The target is a thiamine phosphate synthase/TenI domain-containing protein from Actinomycetota.

Target sequence: MAPRLLVLTDRSQLPPGRSLVEQVSRCVDADARWVLLRERALPTPERTRLASELARLLHPVGGRLLVAAPDLGPGADGLHLRATDPPWTGRPLVVGRSVHDEAELRAAVAQGCDYVTLSPYAATASKPGYGPALGPAGLRRVLDAAPPDGTRVLALGGISPRNAAEAVAAGAHGVAVMGEVMRAGDPGSVIRDLLAALG

Starting nanobody, numbered sequentially rather than by an antibody scheme: QVQLQESGGGLVQAGGSLRLSCAASGTDFIFDFMGWYRQAPGKERELVAGIDRLGITNYADSVKSRFTISRDNAKNTVYLQMNSLKPEDTAVYYCAAENLSLGDYEYWGQGTQVTVSS

Predicted starting complex, target first:
Amino acid sequence: MAPRLLVLTDRSQLPPGRSLVEQVSRCVDADARWVLLRERALPTPERTRLASELARLLHPVGGRLLVAAPDLGPGADGLHLRATDPPWTGRPLVVGRSVHDEAELRAAVAQGCDYVTLSPYAATASKPGYGPALGPAGLRRVLDAAPPDGTRVLALGGISPRNAAEAVAAGAHGVAVMGEVMRAGDPGSVIRDLLAALG
Amino acid sequence: QVQLQESGGGLVQAGGSLRLSCAASGTDFIFDFMGWYRQAPGKERELVAGIDRLGITNYADSVKSRFTISRDNAKNTVYLQMNSLKPEDTAVYYCAAENLSLGDYEYWGQGTQVTVSS
């Protein structure tokens, strides 16, 4: 099983006075169902408590909580690995991985990942030292070079309601979103627009 | 091209101290997360200490109170002060940095050996 819309957390981008739990609650109220808790800088006890709070929002509505490695135990429904993390071991979970080109995608497919995030899709504010955004042509090129087989590909990087349908038309299974949702004063509106764009 | 370069590793007696540094080059952006990981032979890589853009820190239990992470954004450098070193701290130490603005991009250094003798 793999998400079509995955919401990534980033506490540092929240509007003033907004907690992460409240931001995600508003996303869930707007029918977001898959959330990836990142927040690697949080101490483990705090990160675990946050994961429990998010799971309590998601599980009653059939949602899933994924966690960025390391695993936080049975309360998490899945694990998301960085491109360079070793292959997953342990209990059965939904397993995803960050990838950035065809070689990394090929490796993730060979490892049997349920999904990947493929980034960067769209240009954001330009930053020195980055390679160019993939765009629909780049996404198509990567997928042609490294067919995803049973692994679902989510476009990530600069995703918004304006380009989500484009990414799917280019061959993505769905999209992953972070800043557009985390920075929003009304994240529910953004989630509804994303879901409409994904159809 | 973003590169991370670790320095400050070496051989030290138990109870001693070392200070690791990791300088980033090829960019002028501020990383959202910087951290130190270590890997001993036959073991999995583990997070030792991390620090985010807001200065929030996280430490592995095994190094808590003995190690201190800090960052100097003007020098684009992260530091790990390691005190009261034990033989079990022996490992290759890797610097890592993340930029969330372009998705989930991560950068790794080549690693620096820390060896703590009894």

All structures and binding effects here are inferred by computation, not observed in experiments.

## Step 1: Position 105

Q: The claim is that Tyr105→Arg in CDR3 would impair recognition of the target. True?

A: Not true; recognition is predicted to improve. Tyrosine lies against the target's His100 and Pro120, whereas arginine keeps only His100. These contacts do not explain the gain. The variant becomes the baseline.

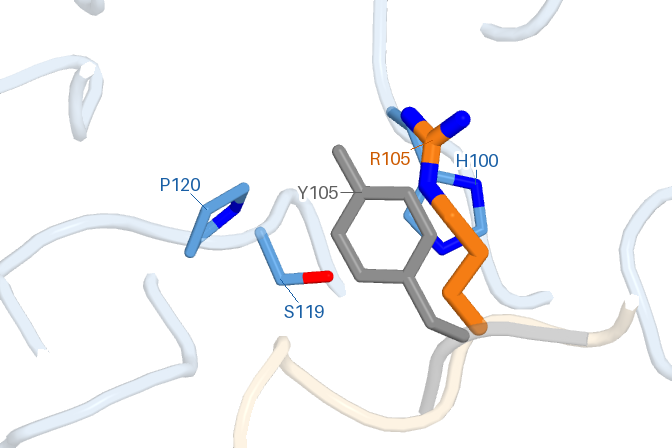
Tyr105→Arg near target His100, Ser119 and Pro120, with the old side chain gray, the new one orange and target residues blue. These views use one predicted model apiece and draw its polar contacts as dashes; the discussion ignores those that don't recur across predictions.

## Step 2: Position 56

Q: True or false: Ile56→Thr in CDR2 would cost the binder some of its binding.

A: False; it is predicted to gain binding. Isoleucine only grazes the target's Arg11, Ala41, Leu42 and Pro43, while threonine settles against Leu42. A smaller, more polar side chain may suit this edge, even though binder Gly103 loses its backbone hydrogen bond to target Ser119. Thr56 joins the baseline.

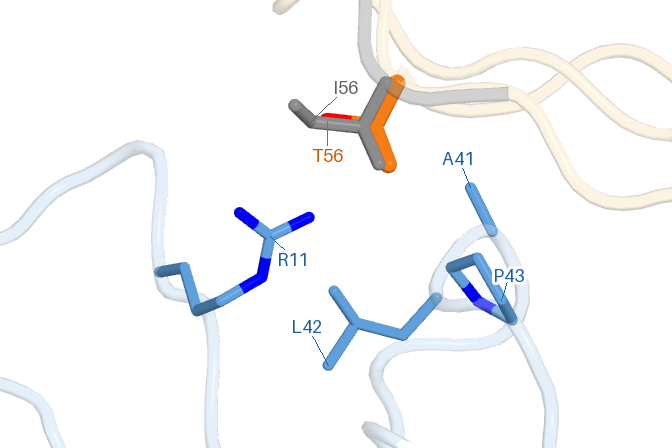
Ile56→Thr near target Arg11, Ala41, Leu42 and Pro43.

## Step 3: Positions 99 and 105

Q: Does Asn99→Leu + Arg105→Tyr in CDR3 reduce affinity?

A: Yes, predicted affinity decreases. Leucine rests on target Tyr130 as asparagine did, and the restored tyrosine reaches target Pro120 and Tyr130 besides His100. However, hydrogen bonds vanish between binder Thr27 and the target's Pro128 backbone, and between the binder's Asp104 backbone and target His100. The decline agrees with step 1, but leucine's share cannot be separated. Neither substitution is kept.

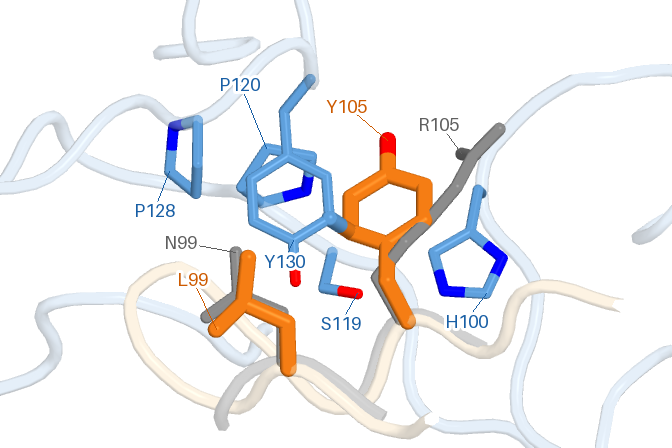
Asn99→Leu + Arg105→Tyr near target His100, Pro120, Pro128 and Tyr130.

## Step 4: Position 98

Q: Is it true that Glu98→Ser in CDR3 would leave binding unaffected?

A: No, predicted binding drops sharply. Glutamate forms salt bridges with the target's Arg40 and Arg82, while the short, neutral serine makes no lasting contact. Binder Thr27, Asn58 and Leu102 also lose contacts, though Gly103 gains one. Leaving the arginines without their acidic partner is the likely cause. Glu98 stays.

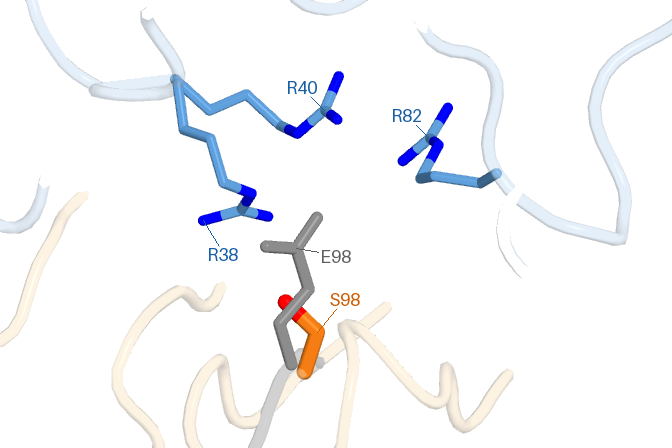
Glu98→Ser near target Arg38, Arg40 and Arg82.

## Step 5: Positions 58 and 100

Q: Is the Asn58→Phe + Leu100→Phe variant a poorer binder than the baseline?

A: No, it is modelled as a better binder. In CDR2, Asn58 hydrogen-bonds to the target's Arg40 and Leu42 backbone and touches Ala41 through Pro43. Phe58 instead rests on Ala41 and forms a backbone-to-backbone hydrogen bond with it.

In CDR3, Phe100 keeps leucine's contacts with target Arg38 and Met178, perhaps filling that space more fully. The binder's framework Leu47 also meets target Arg40. Neither substitution can be credited alone, and both enter the baseline.

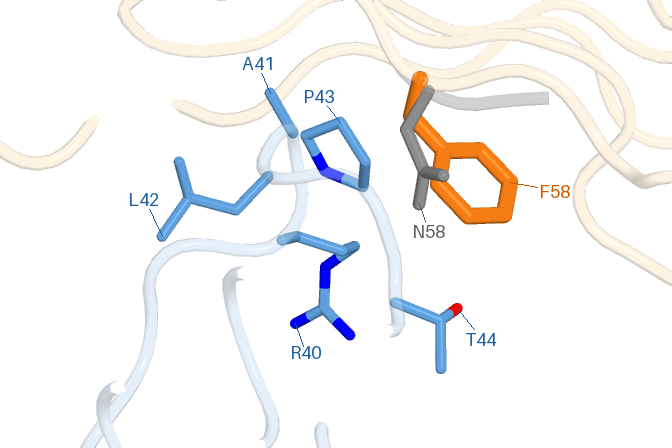
Asn58→Phe near target Arg40, Ala41, Leu42 and Pro43.

## Step 6: Position 107

Q: Suppose someone says Tyr107→Gly in CDR3 would impair recognition. Is that true?

A: True, recognition is predicted to suffer. Tyrosine hydrogen-bonds to the backbone of target Gly129. Glycine makes no stable contact, and binder Val2 also loses touch with Gly129. New contacts from binder Thr56 and Gly103 apparently do not make up for releasing this target loop. Tyr107 is retained.

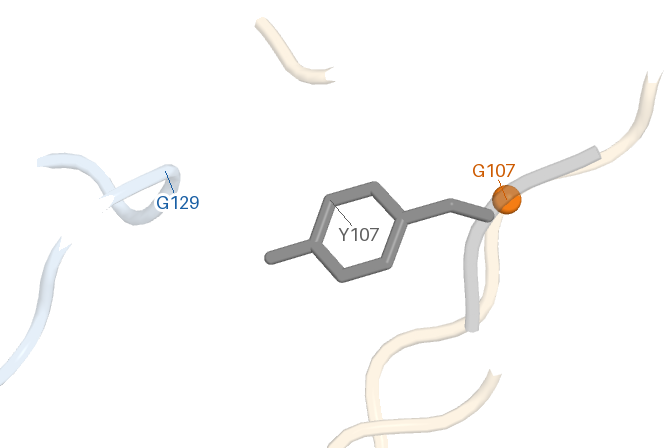
Tyr107→Gly near target Gly129.

## Step 7: Position 106

Q: True or false: Glu106→Tyr in CDR3 would cost the binder some binding.

A: True, and the predicted loss is large. Glutamate lies along target Arg82 and hydrogen-bonds to the Ala83 and Thr84 backbone and the Thr84 side chain. With tyrosine, no reliable binding arrangement emerges. A neutral ring probably cannot replace a carboxylate that accepts hydrogen bonds beside a positive charge. The baseline stands.

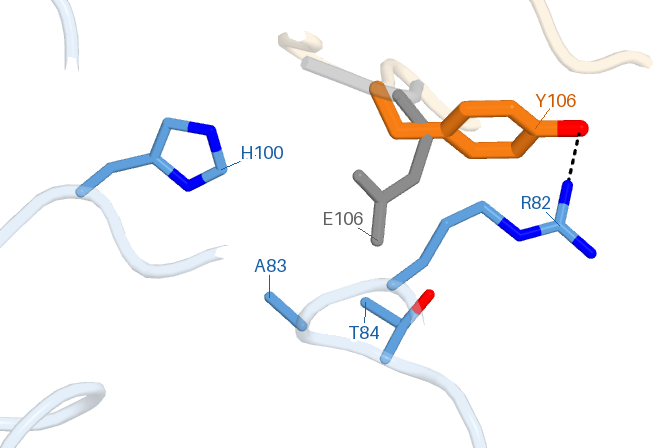
Glu106→Tyr near target Arg82, Ala83 and Thr84.

## Step 8: Position 29

Q: Does Phe29→Ile in CDR1 lower affinity for the target?

A: No, predicted affinity holds about steady. Phenylalanine rests on the target's Gly129 and Tyr130, while isoleucine meets Lys127 in the same loop. Either hydrophobic side chain seems to find a workable contact. With no clear gain, the baseline keeps Phe29.

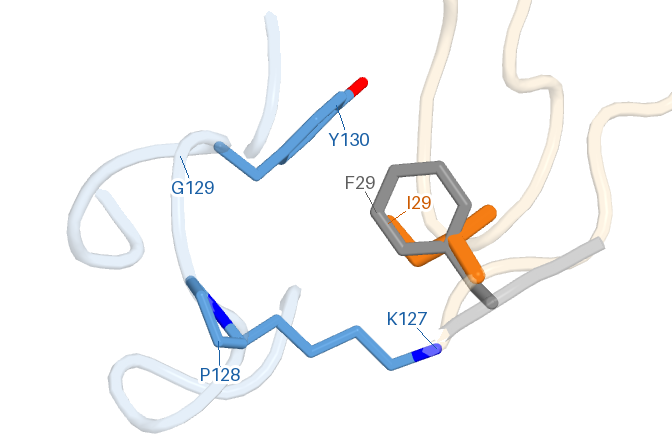
Phe29→Ile near target Lys127, Gly129 and Tyr130.

## Step 9: Position 33

Q: Is it true that Phe33→Met in CDR1 would leave binding as it is?

A: No, binding is expected to fall steeply. The ring sits against the target's Arg40 and Ala41, and the methionine variant cannot be placed with confidence. A flat, rigid aromatic may support the arginine in a way that a flexible chain cannot. Phe33 remains.

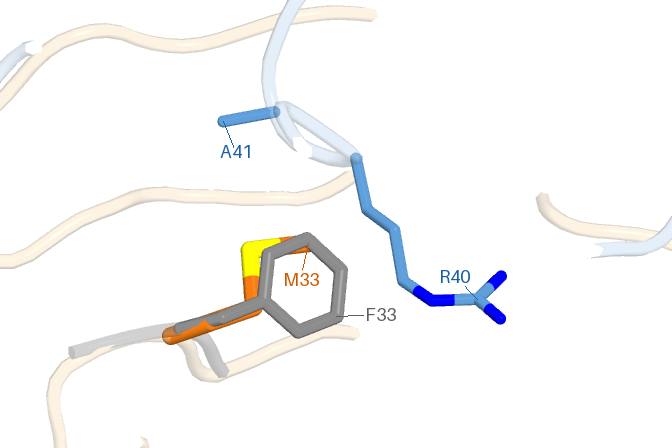
Phe33→Met near target Arg40 and Ala41.

## Step 10: Position 54

Q: Is the Leu54→Tyr variant in CDR2 a poorer binder than the baseline?

A: Yes, it is predicted to be far poorer. Leucine nestles against Arg11 and Ser12 in a target helix. Tyrosine may be too bulky for this spot, although the modelled complex is too uncertain to show a specific clash. Leu54 is kept.

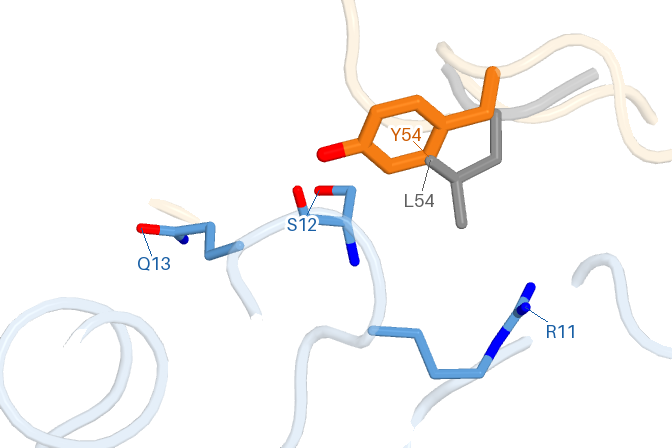
Leu54→Tyr, overlaid on the baseline's pose, near target Arg11, Ser12 and Gln13.

## Step 11: Positions 52 and 106

Q: The claim is that Asp52→Trp + Glu106→Leu would impair recognition. True?

A: True, predicted recognition is severely impaired. Asp52 in CDR2 forms a salt bridge with target Arg11 and touches Ala41, while Glu106 holds the target's Arg82–Thr84 loop. Replacing both acids with hydrophobic residues yields no dependable pose. Either change could be responsible, so Asp52's own importance is unsettled. Both are discarded.

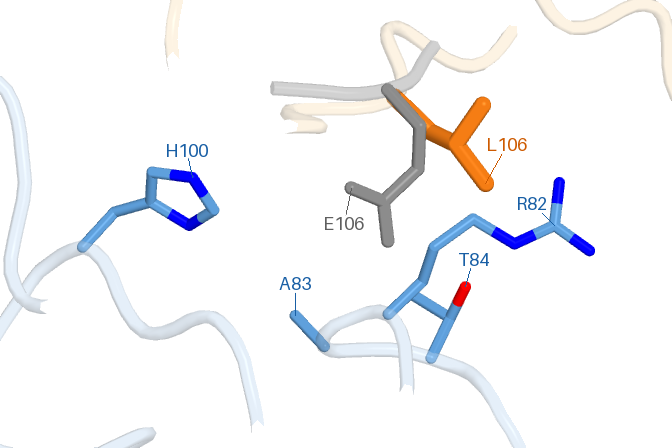
Glu106→Leu near target Arg82, Ala83 and Thr84.

## Step 12: Position 106

Q: True or false: Glu106→His would sacrifice some binding.

A: True, much of the predicted binding is lost. Histidine still touches target Arg82 but makes none of glutamate's hydrogen bonds to Ala83 and Thr84. Binder Thr56 gains a hydrogen bond to target Arg11, and binder Leu102 reaches target Lys127, without rescuing the design. Polarity alone seems insufficient here, and Glu106 stays.

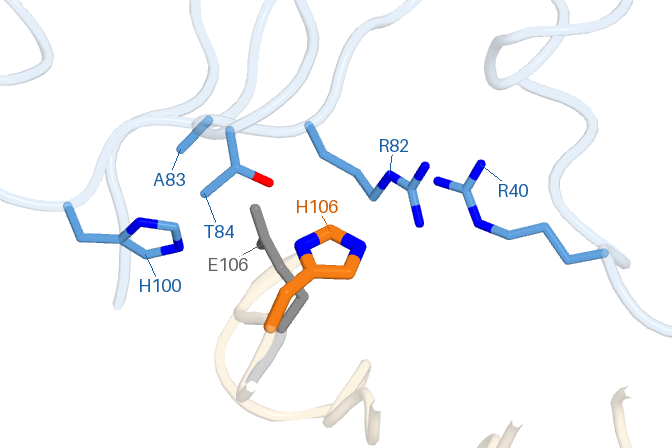
Glu106→His near target Arg82, Ala83 and Thr84.

## Step 13: Position 51

Q: Does Ile51→Leu in CDR2 reduce affinity?

A: No, computed affinity is about the same. Both isomers merely brush target Ala41, so their shapes probably matter little to the interface. Binder Thr56 picks up a contact with Ala41, to no evident benefit. The baseline retains Ile51.

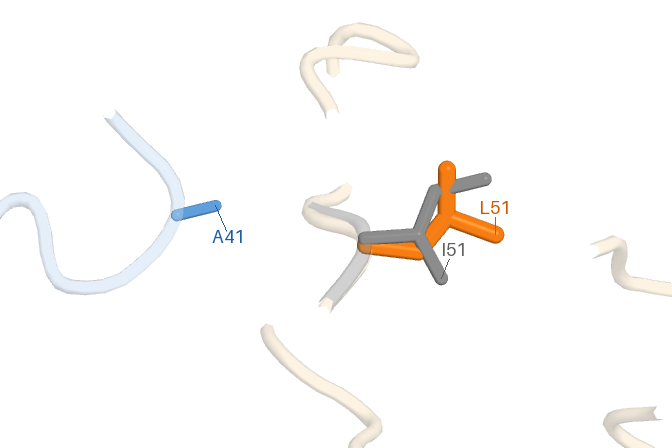
Ile51→Leu near target Ala41.

## Step 14: Position 106

Q: Is it true that Glu106→Gln would leave binding unaffected?

A: No, predicted binding drops heavily. Glutamine keeps the contact with target Arg82 and the hydrogen bond to Thr84's side chain, but loses those to the Ala83 and Thr84 backbone. Binder Leu102 and Gly103 gain backbone hydrogen bonds, while Phe33, Leu47 and Phe58 lose interactions with target Arg40 or Ala41.

Because glutamine nearly matches glutamate in shape, the carboxylate itself appears to matter, which also fits the other replacements here. The baseline is unchanged.

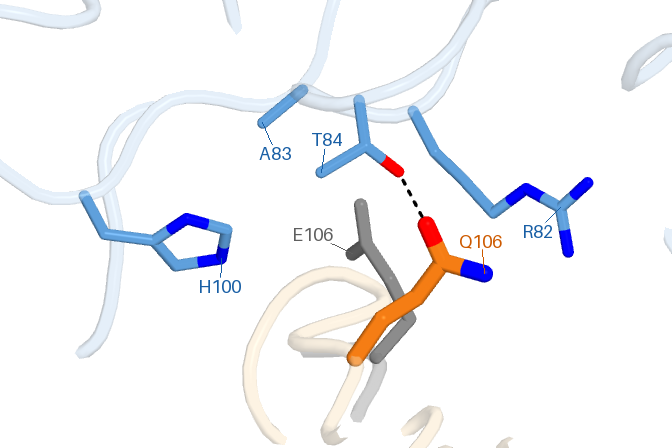
Glu106→Gln near target Arg82, Ala83 and Thr84.

## Step 15: Position 104

Q: Is the Asp104→Glu variant in CDR3 a poorer binder than the baseline?

A: No, it is modelled as roughly equivalent. The longer acid gives up a hydrogen bond to target Ser98 but reaches target Leu8 and forms a salt bridge with Arg38. The backbone hydrogen bond to target His100 persists. Gains and losses seem to cancel, and Asp104 is retained.

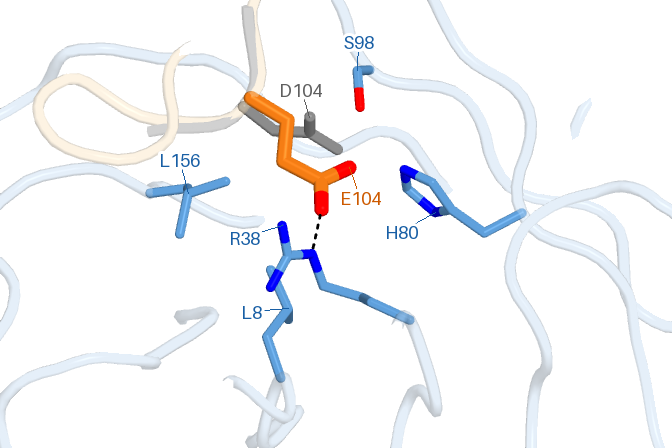
Asp104→Glu near target Leu8, Arg38 and Ser98.

## Step 16: Position 98

Q: Suppose someone says Glu98→Gln would impair recognition. Is that true?

A: True, recognition is predicted to be much weaker. Glutamine only skims the target's Arg40 and Arg82, where glutamate forms salt bridges. Binder Leu47, Asp104 and Tyr107 also lose interactions, although Phe29 and Tyr37 gain some. Together with the serine result, this suggests that the position needs negative charge, not just length. Glu98 stays.

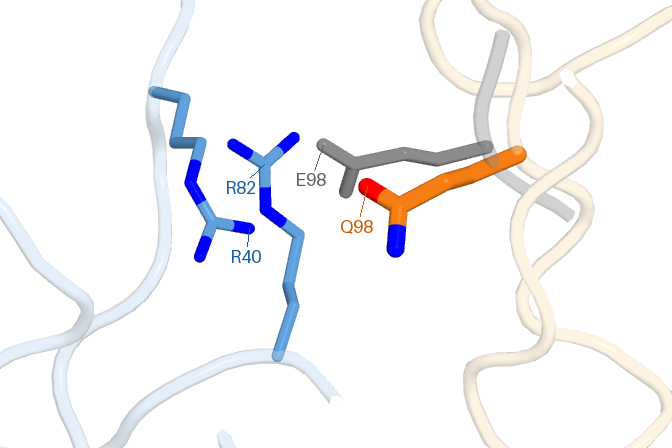
Glu98→Gln near target Arg40 and Arg82.

## What the target wants

The best design is the baseline from step 5, carrying Ile56→Thr + Asn58→Phe + Leu100→Phe + Tyr105→Arg. It is predicted to bind far better than the starting nanobody, with a confidently modelled interface.

Final sequence: QVQLQESGGGLVQAGGSLRLSCAASGTDFIFDFMGWYRQAPGKERELVAGIDRLGTTFYADSVKSRFTISRDNAKNTVYLQMNSLKPEDTAVYYCAAENFSLGDREYWGQGTQVTVSS

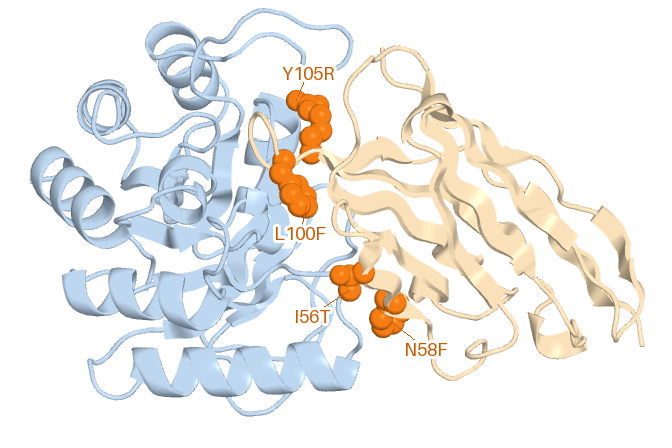
The final complex, with the target pale blue, the binder pale orange and side chains that differ from the start as orange spheres.

Above all, the predictions favor two binder glutamates: Glu98 pairing with target Arg40 and Arg82, and Glu106 hydrogen-bonding to target Ala83 and Thr84. They also favor aromatic Phe33 against target Arg40 and Ala41, a modestly sized Leu54 against Arg11 and Ser12, and Tyr107 at the target's Gly129 backbone. Binder Asp52 pairs with target Arg11 and is prudent to keep, though it is never changed alone.

The modelled gains come from threonine at binder position 56, arginine at 105, and phenylalanines at 58 and 100 taken together. Positions 29, 51 and 104 each tolerate a chemically similar replacement. The predictions argue against neutralizing either glutamate, even with glutamine, and against exchanging the ring at 33 for methionine, enlarging 54 to tyrosine or stripping the side chain from 107.